A binder for this DUF45 domain-containing protein from Thermoprotei faced a mixed chemical problem. The largely helical site placed hydrophobic side chains, which favor burial, among glutamates and lysines, which are costly to strip of water unless given polar partners. The binder was a 125-residue nanobody that reached this surface with its CDR1, CDR2 and CDR3 loops.

Target sequence: MRDRSLESFKEVIKKILDAYRLQLGVDEDVKIKIRRYRTRAAFSNIKTKTIYINKELLDLGEETLKYLILHELIHIKLNTKYHNGEFHSILSRFISPEEITIIRRNISERLLKIKS

Starting binder: DVQLVESGGGLVNPGGSLRLSCAASGRTSDVIDMGWFRQAPGKEREFVVAIGLLGSTYDAVSLEGRFTISRDNAKNTVYLQINSLRPEDTAVYYCASGLLLFGSRFRDVRGYDYWGQGTLVTVSS

This is the structural model for those sequences.
């Protein structure tokens, strides 16, 4: 059903992460940490190869979770915080601009509710 | 390598129901998103329904909700419940698995890397 424990989410996240690592050629281990934030959806520490995902976004659906993991993993792959042309080129292999727009809107709406 | 094995096909009367199963084995870490397609004689393989790892479902609108997908991740198995069967549902039903699909890619045969051998469903007329 839809009611998952945090441990169950961590296992799913690891499976998604490892699948993206394989497709992007990221051989190094990448850590996931799930934390509560008020204004941030996700971010990464490129030096430590760690992705931080906002706990408040876990129930926005499977495609949101995939997007957050992919988005941050591309930063680690490219060793840059920039959203440059190569970033967008890689991202577009997986998801259309229209789908990105919908996901970003849902994220923004959730973060505004948390902030208020 | 991933192997997908469908079961549960057979001969059914119009208006009947059938439950298909698809069990995955081998490198099941590669089994993330799963879908059902079908192919009637002389026609192209068409999308029926798909399910993501967290249970999000995607279906073909033209099938009017008669096809319901579910999955059991512990068993690496998906199920297809087919209700109100019609003669035009006669086809070979294929299970497929893909990696990291978004939206419209769930409905596209090109999004799926692994395919089963298929199971025949025949609806008498």
């Amino acid at each position: 059903m839809r009611d998952r424990s945090l441990e169950s989410f961590k296992e799913v996240i690891k499976k998604i992460l490892d699948a993206y690592r394989l497709q992007l050629g990221v051989d190094e281990d990448v850590k996931i940490k799930i934390r509560r934030y008020r204004t941030r959806a996700a971010f990464s520490n490129i030096k430590t190869k760690t992705i931080y995902i906002n706990k408040e976004l876990l129930d926005l659906g499977e495609e949101t979770l995939k997007y957050l993991i992919l988005h941050e993993l591309i930063h680690i792959k490219l060793n840059t915080k920039y959203h440059n042309g190569e970033f967008h080129s890689i991202l577009s292999r997986f998801i259309s601009p229209e789908e990105i727009t919908i996901i970003r809107r849902n994220i923004s709406e959730r973060l505004l509710k948390i902030k208020s | 390598d991933v192997q997908l094995v469908e079961s549960g096909g057979g001969l059914v009367n119009p208006g009947g129901s059938l439950r298909l199963s698809c069990a995955a084995s081998g490198r099941t870490s590669d089994v993330i998103d799963m879908g059902w397609f079908r192919q009637a004689p002389g026609k192209e393989r068409e999308f029926v329904v798909a399910i993501g790892l967290l249970g999000s479902t995607y279906d073909a609108v033209s099938l009017e909700g008669r096809f319901t997908i579910s999955r059991d991740n512990a068993k690496n198995t998906v199920y297809l419940q087919i209700n109100s069967l019609r003669p035009e549902d006669t086809a070979v039903y294929y299970c497929a698995s893909g990696l990291l699909l978004f939206g419209s890619r769930f409905r596209d045969v090109r999004g799926y890397d692994y395919w089963g051998q298929g199971t025949l469903v025949t609806v008498s007329s």

All structures and binding effects here were computed rather than measured, and may be mistaken. Residues are numbered sequentially along each chain, not by an antibody scheme. Substitutions always refer to the binder, and each design was compared with the baseline, the best design up to that point.

## Design 1: L54R

Were the binder to take on L54R, the predicted result would be a large loss of binding. In CDR2, L54 had packed against target R4, V12 and E62, and its backbone had hydrogen-bonded to E62. The variant could not be placed reliably, so its contacts were unknown. Arginine may have been a poor fit beside the nonpolar V12 and the positive R4.

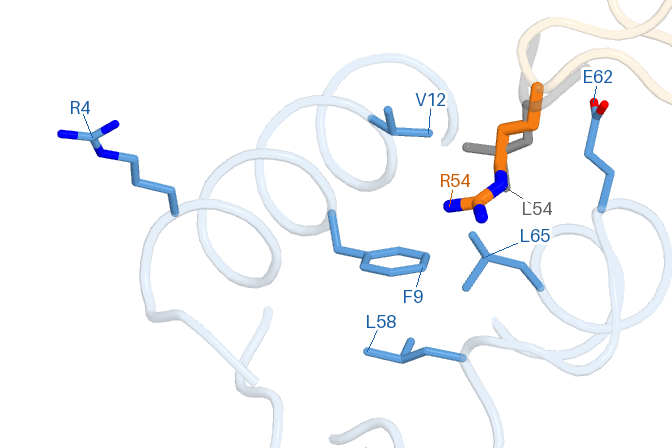
L54R near target R4, V12 and E62, with the old side chain gray, the new one orange and target residues blue. Throughout, dashed lines are the polar contacts of just the one model drawn; the text follows the consensus of the predictions, so the two can differ.

## Design 2: L53S and S56A

The variant with L53S and S56A was judged to bind far worse than the baseline in the prediction. Binder L53 had rested on target V12 and K15, while S56 had hydrogen-bonded to target E62. Again, no dependable pose emerged. These CDR2 substitutions removed hydrophobic bulk and a hydroxyl together, and either loss could have been responsible.

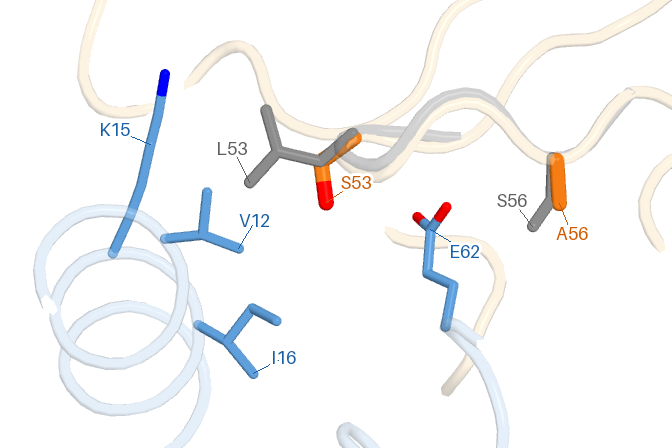
L53S and S56A laid onto the earlier design's pose, near target V12, K15, I16 and E62.

## Design 3: I32L

For I32L, the computed verdict was an improved binder. In CDR1, I32 had packed against target K15 and A19, whereas leucine only grazed A19. Binder V31 lost its backbone hydrogen bond to K15, and L100 gained packing against target K66. Moving the side-chain branch away from the backbone may have let the loops settle differently, but the contacts did not clearly explain the gain. I32L entered the baseline.

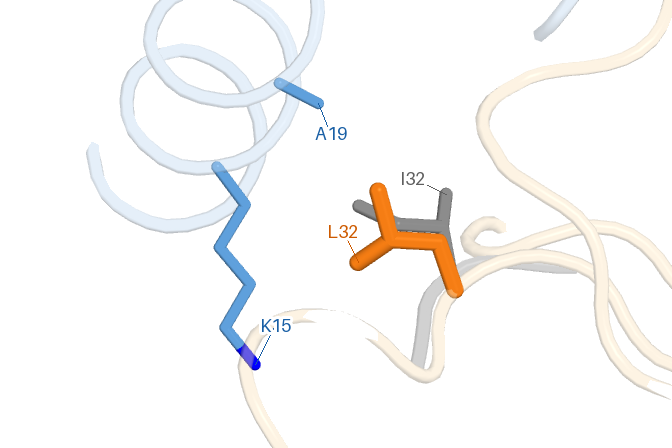
I32L beside target K15 and A19.

## Design 4: Y58F

Following Y58F, the modelled complex was less stable. Y58, in CDR2, had hydrogen-bonded to target E63, and phenylalanine made no lasting contact. Because the two residues differ only by a hydroxyl, the comparison suggested that the ring was useful mainly for presenting a donor to the carboxylate. Tyrosine stayed.

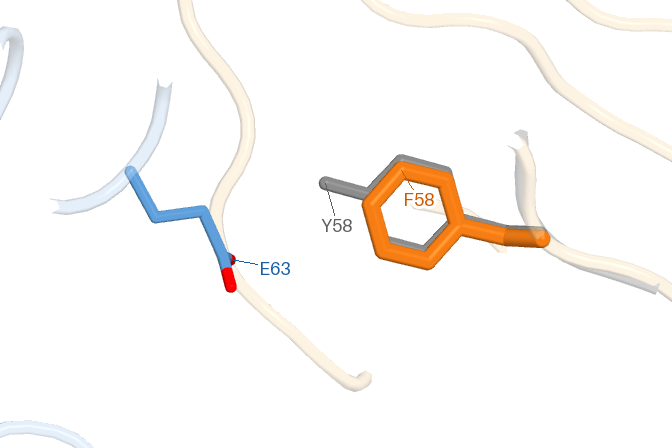
Y58F beside target E63.

## Design 5: D30R and F102L

Adopting D30R and F102L was predicted to improve binding. In CDR1, D30 had made no steady contact, but arginine lay against target L22, presumably using its aliphatic stem. In CDR3, leucine retained the packing of F102 against target E63, K66 and I95, while giving up Y67, F94 and I103.

Elsewhere, binder Y58 gained packing against target E63, L99 reached A19, and R105 hydrogen-bonded to the backbone of S92, although L54 left R4. Neither substitution could be credited alone, and both joined the baseline.

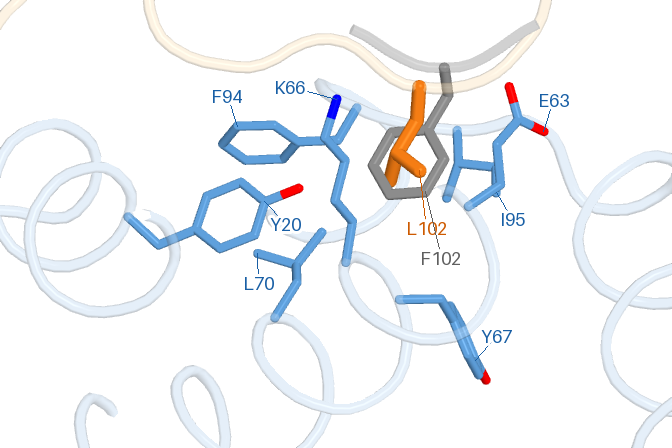
F102L among target E63, K66, Y67, F94 and I95.

## Design 6: G52S and S56T

Set against the new baseline, the variant with G52S and S56T had far weaker predicted binding. Binder G52 had only brushed target E62, and serine now hydrogen-bonded to it. T56 also bonded to E62, but lacked the backbone bond and packing of S56. The backbones of binder L53 and L54 let go of E62 as well. The new side-chain bond apparently did not repay these losses, even with binder D33 no longer close to the like-charged E62.

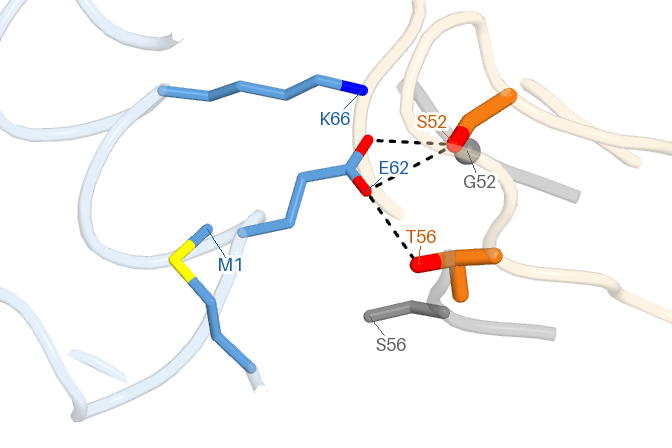
G52S and S56T near target E62 and K66.

## Design 7: R30W, L32G, S56R and L99P

The computed verdict on R30W, L32G, S56R and L99P together was a severely impaired binder. W30 still packed against target L22, but G32 lost touch with the target, and P99 kept Q23 while losing A19. R56 merely skimmed target E62 and E63, and the hydrogen bonds from binder positions 55 and 56 to E62 disappeared. An opposite charge thus seemed no guarantee of a salt bridge. Glycine and proline may also have disturbed their loops, so the cause remained unassigned.

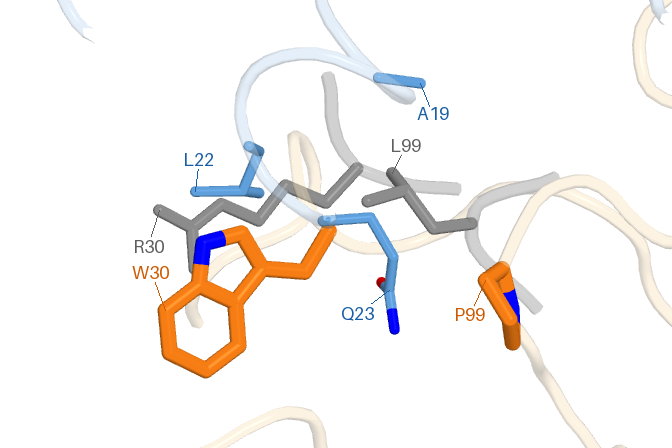
R30W and L99P near target A19, L22 and Q23.

## Design 8: L32S and R105H

With L32S and R105H, the complex was predicted to be less stable. Serine gave up the light contacts of L32 with target K15 and A19. In CDR3, histidine still packed against target F94, but hydrogen-bonded to the backbone of R93 and F94, where arginine had reached S92 and R93. Either the lost nonpolar surface or the shorter, mostly neutral donor could have accounted for the decline.

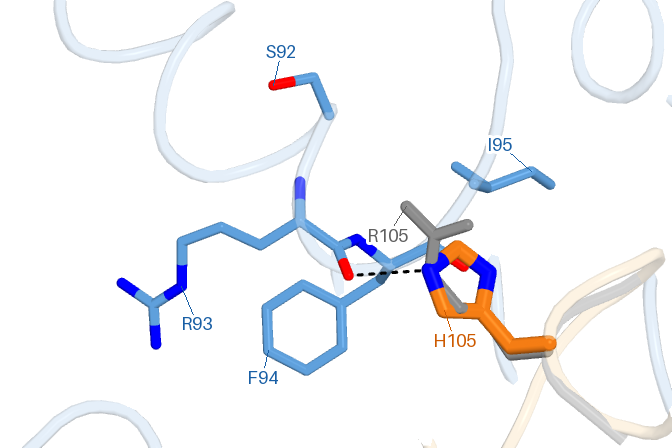
R105H beside target S92, R93, F94 and I95.

## Design 9: S56T

S56T on its own left predicted binding about the same. Threonine preserved the packing and the backbone and side-chain hydrogen bonds that serine made with target E62. The extra methyl group appeared tolerable, which pointed to G52S, or the pairing, as the trouble in design 6. The baseline kept serine.

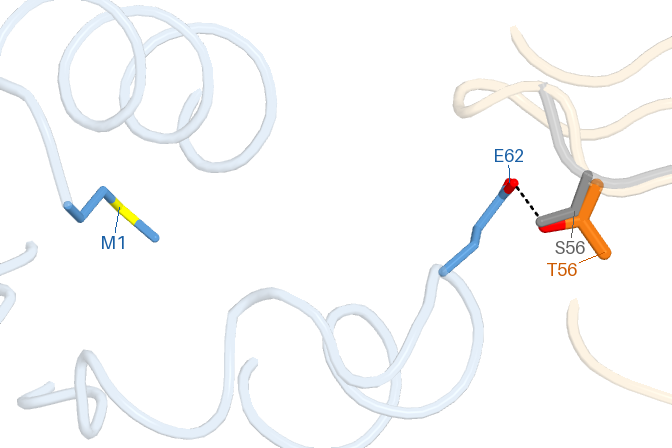
S56T near target M1 and E62.

## Design 10: R30D, V31I, F106L and R110L

The variant carrying R30D, V31I, F106L and R110L was judged a weaker binder in the model. Aspartate abandoned target L22, while I31 gained a backbone hydrogen bond to target K15. L106 lost the faint contacts of phenylalanine with target E63 and K66, and position 110 made no stable contact in either form. CDR3 gained some contacts, but binder L101 and R105 lost hydrogen bonds to target K66 and R93, respectively. These scattered changes singled out no one substitution.

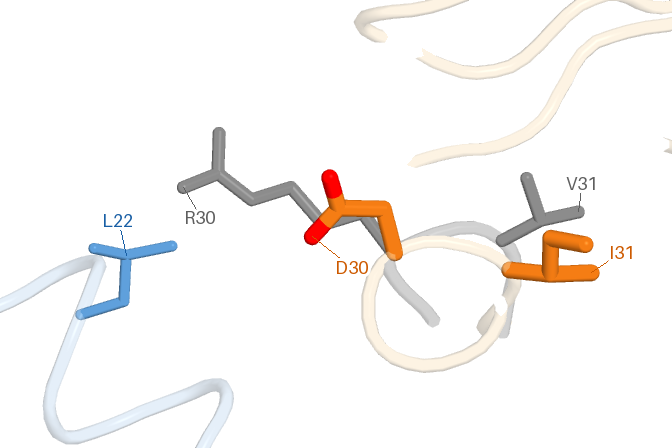
R30D and V31I near target L22.

## Design 11: G52Y

For G52Y, the predicted verdict was a greatly impaired binder. Where glycine had scarcely met target E62, tyrosine packed against E62 and E63 and hydrogen-bonded to E63. However, binder Y58 lost its hold on E63, and S56 no longer packed against E62. The large ring probably displaced neighbors that were already well placed.

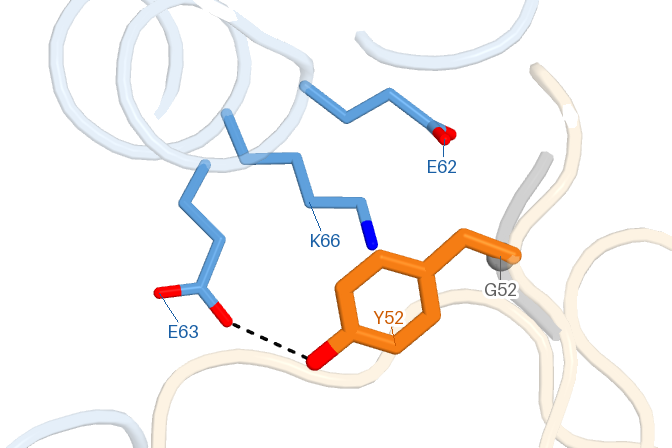
G52Y near target E62, E63 and K66.

## Design 12: G52S

Following G52S alone, the computed complex was far less stable. Serine gained a hydrogen bond to target E62, but the backbones of binder L53, L54 and G55 all lost theirs. New packing of binder L102 against target F94 did not compensate. In this baseline, glycine seemed to let CDR2 wrap its backbone around the carboxylate, an arrangement that even a small side chain could upset.

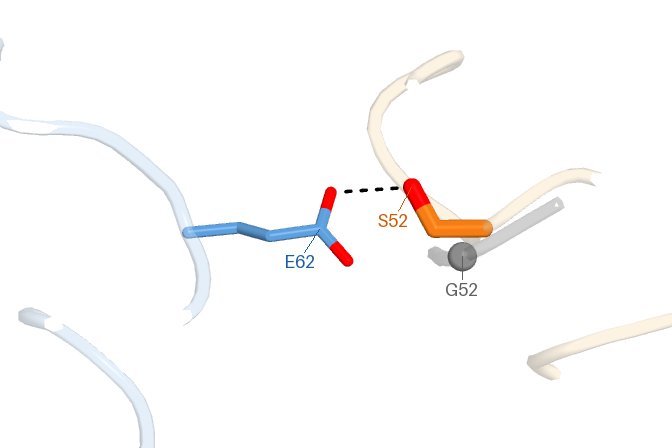
G52S beside target E62.

## Design 13: G52Y, L102M, G103Y and R105H

Combining G52Y, L102M, G103Y and R105H gave a predicted loss of binding. Y52 again engaged target E62 and E63 at the expense of binder S56 and Y58. M102 matched the contacts of leucine, and Y103 kept the backbone bond to target E63 while adding packing and a backbone bond to E99. H105 stayed against target F94 but lost the bonds to S92 and R93. The loss was milder than with G52Y alone, suggesting some compensation from the CDR3 substitutions as a group.

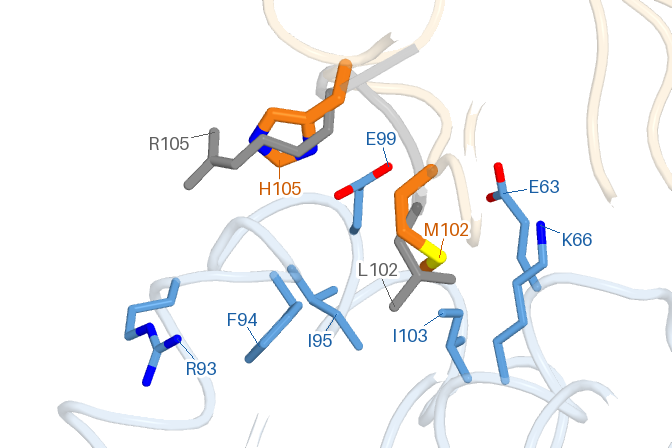
L102M and R105H near target E63, K66, R93, F94 and I95.

## Design 14: L99V and L102K

The variant with L99V and L102K was judged roughly equivalent to the baseline in predicted binding. V99 added target Y20 to the A19 and Q23 contacts of leucine. K102 formed a salt bridge with target E63, kept I95, and traded K66 for E99. CDR1 gained contacts with target K15, but binder L100 came away from I16, A19 and Y20. Gains and losses apparently cancelled, and neither substitution was retained.

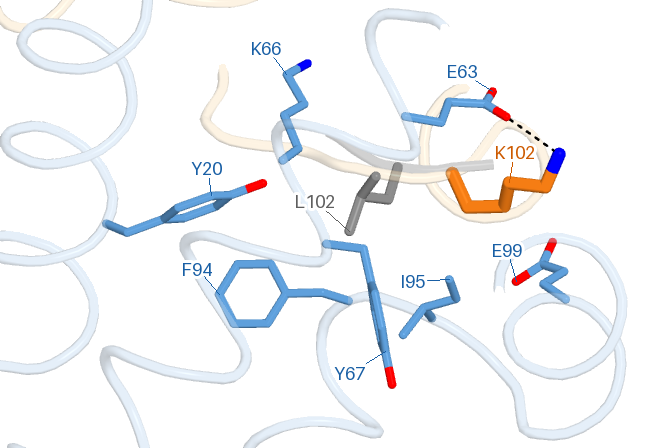
L102K among target E63, K66, I95 and E99.

## Design 15: G52S, S56T, L101Q and F106Y

For G52S, S56T, L101Q and F106Y together, the predicted verdict was an improved binder. S52 and T56 hydrogen-bonded to target E62, as in design 6. Q101 preserved the backbone bond of leucine to target K66, and Y106 turned a glancing contact into a hydrogen bond with that lysine. Binder L54 gained packing against target K15 and I16, and L32 against A19. Binder R30 left target L22, while D33 lost both its salt bridge to K66 and its unfavorable proximity to E62.

The CDR2 pair had been strongly unfavorable in design 6, so its effect evidently depended on L101Q, F106Y or both. The new tyrosine bond was a plausible contributor, but was never isolated. All four substitutions were kept.

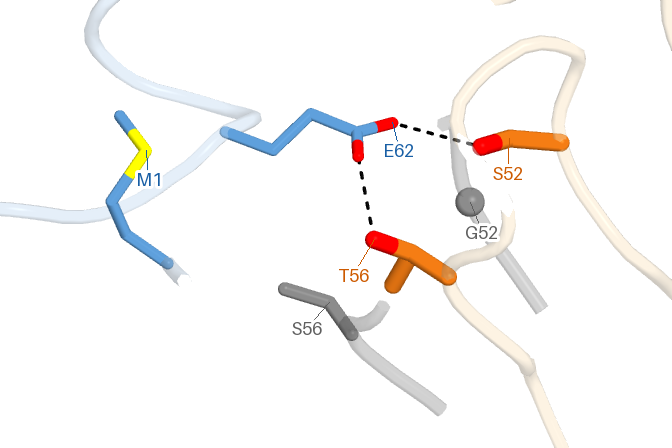
G52S and S56T near target M1 and E62.

## What the target favored

Design 15 was the best overall, with a confidently modelled interface and far better predicted binding than the start. It carried D30R, I32L, G52S, S56T, L101Q, F102L and F106Y.

Final binder: DVQLVESGGGLVNPGGSLRLSCAASGRTSRVLDMGWFRQAPGKEREFVVAISLLGTTYDAVSLEGRFTISRDNAKNTVYLQINSLRPEDTAVYYCASGLLQLGSRYRDVRGYDYWGQGTLVTVSS

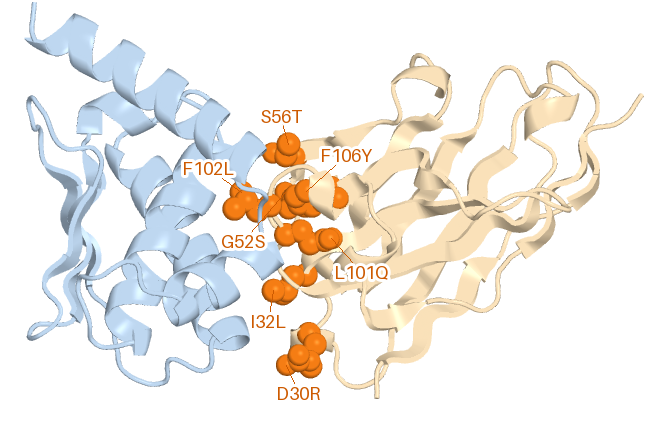
The final complex, with the target pale blue, the binder pale orange and side chains that differ from the start as orange spheres.

The predictions favored nonpolar cover for the target surface around V12, I16, A19 and Y20, supplied by leucines at binder positions 32, 54 and 100. Binder L102 covered target Y67, F94 and I95, where an aromatic ring did not appear essential.

For the charged residues, the models favored well-placed hydrogen bonds: a small hydroxyl side chain at binder position 56 for target E62, Y58 for E63, and S104 for E99. In the best design, binder Y106 and the backbone of Q101 held target K66, while the long donor R105 reached the backbone of S92 and R93.

The predictions argued against arginine at binder position 54, removing the hydroxyl of Y58, and tyrosine at 52. Position 52 was best kept small, with serine favored over glycine only alongside S56T, L101Q and F106Y. A new contact was generally worth avoiding when it cost its neighbors their hold on the target.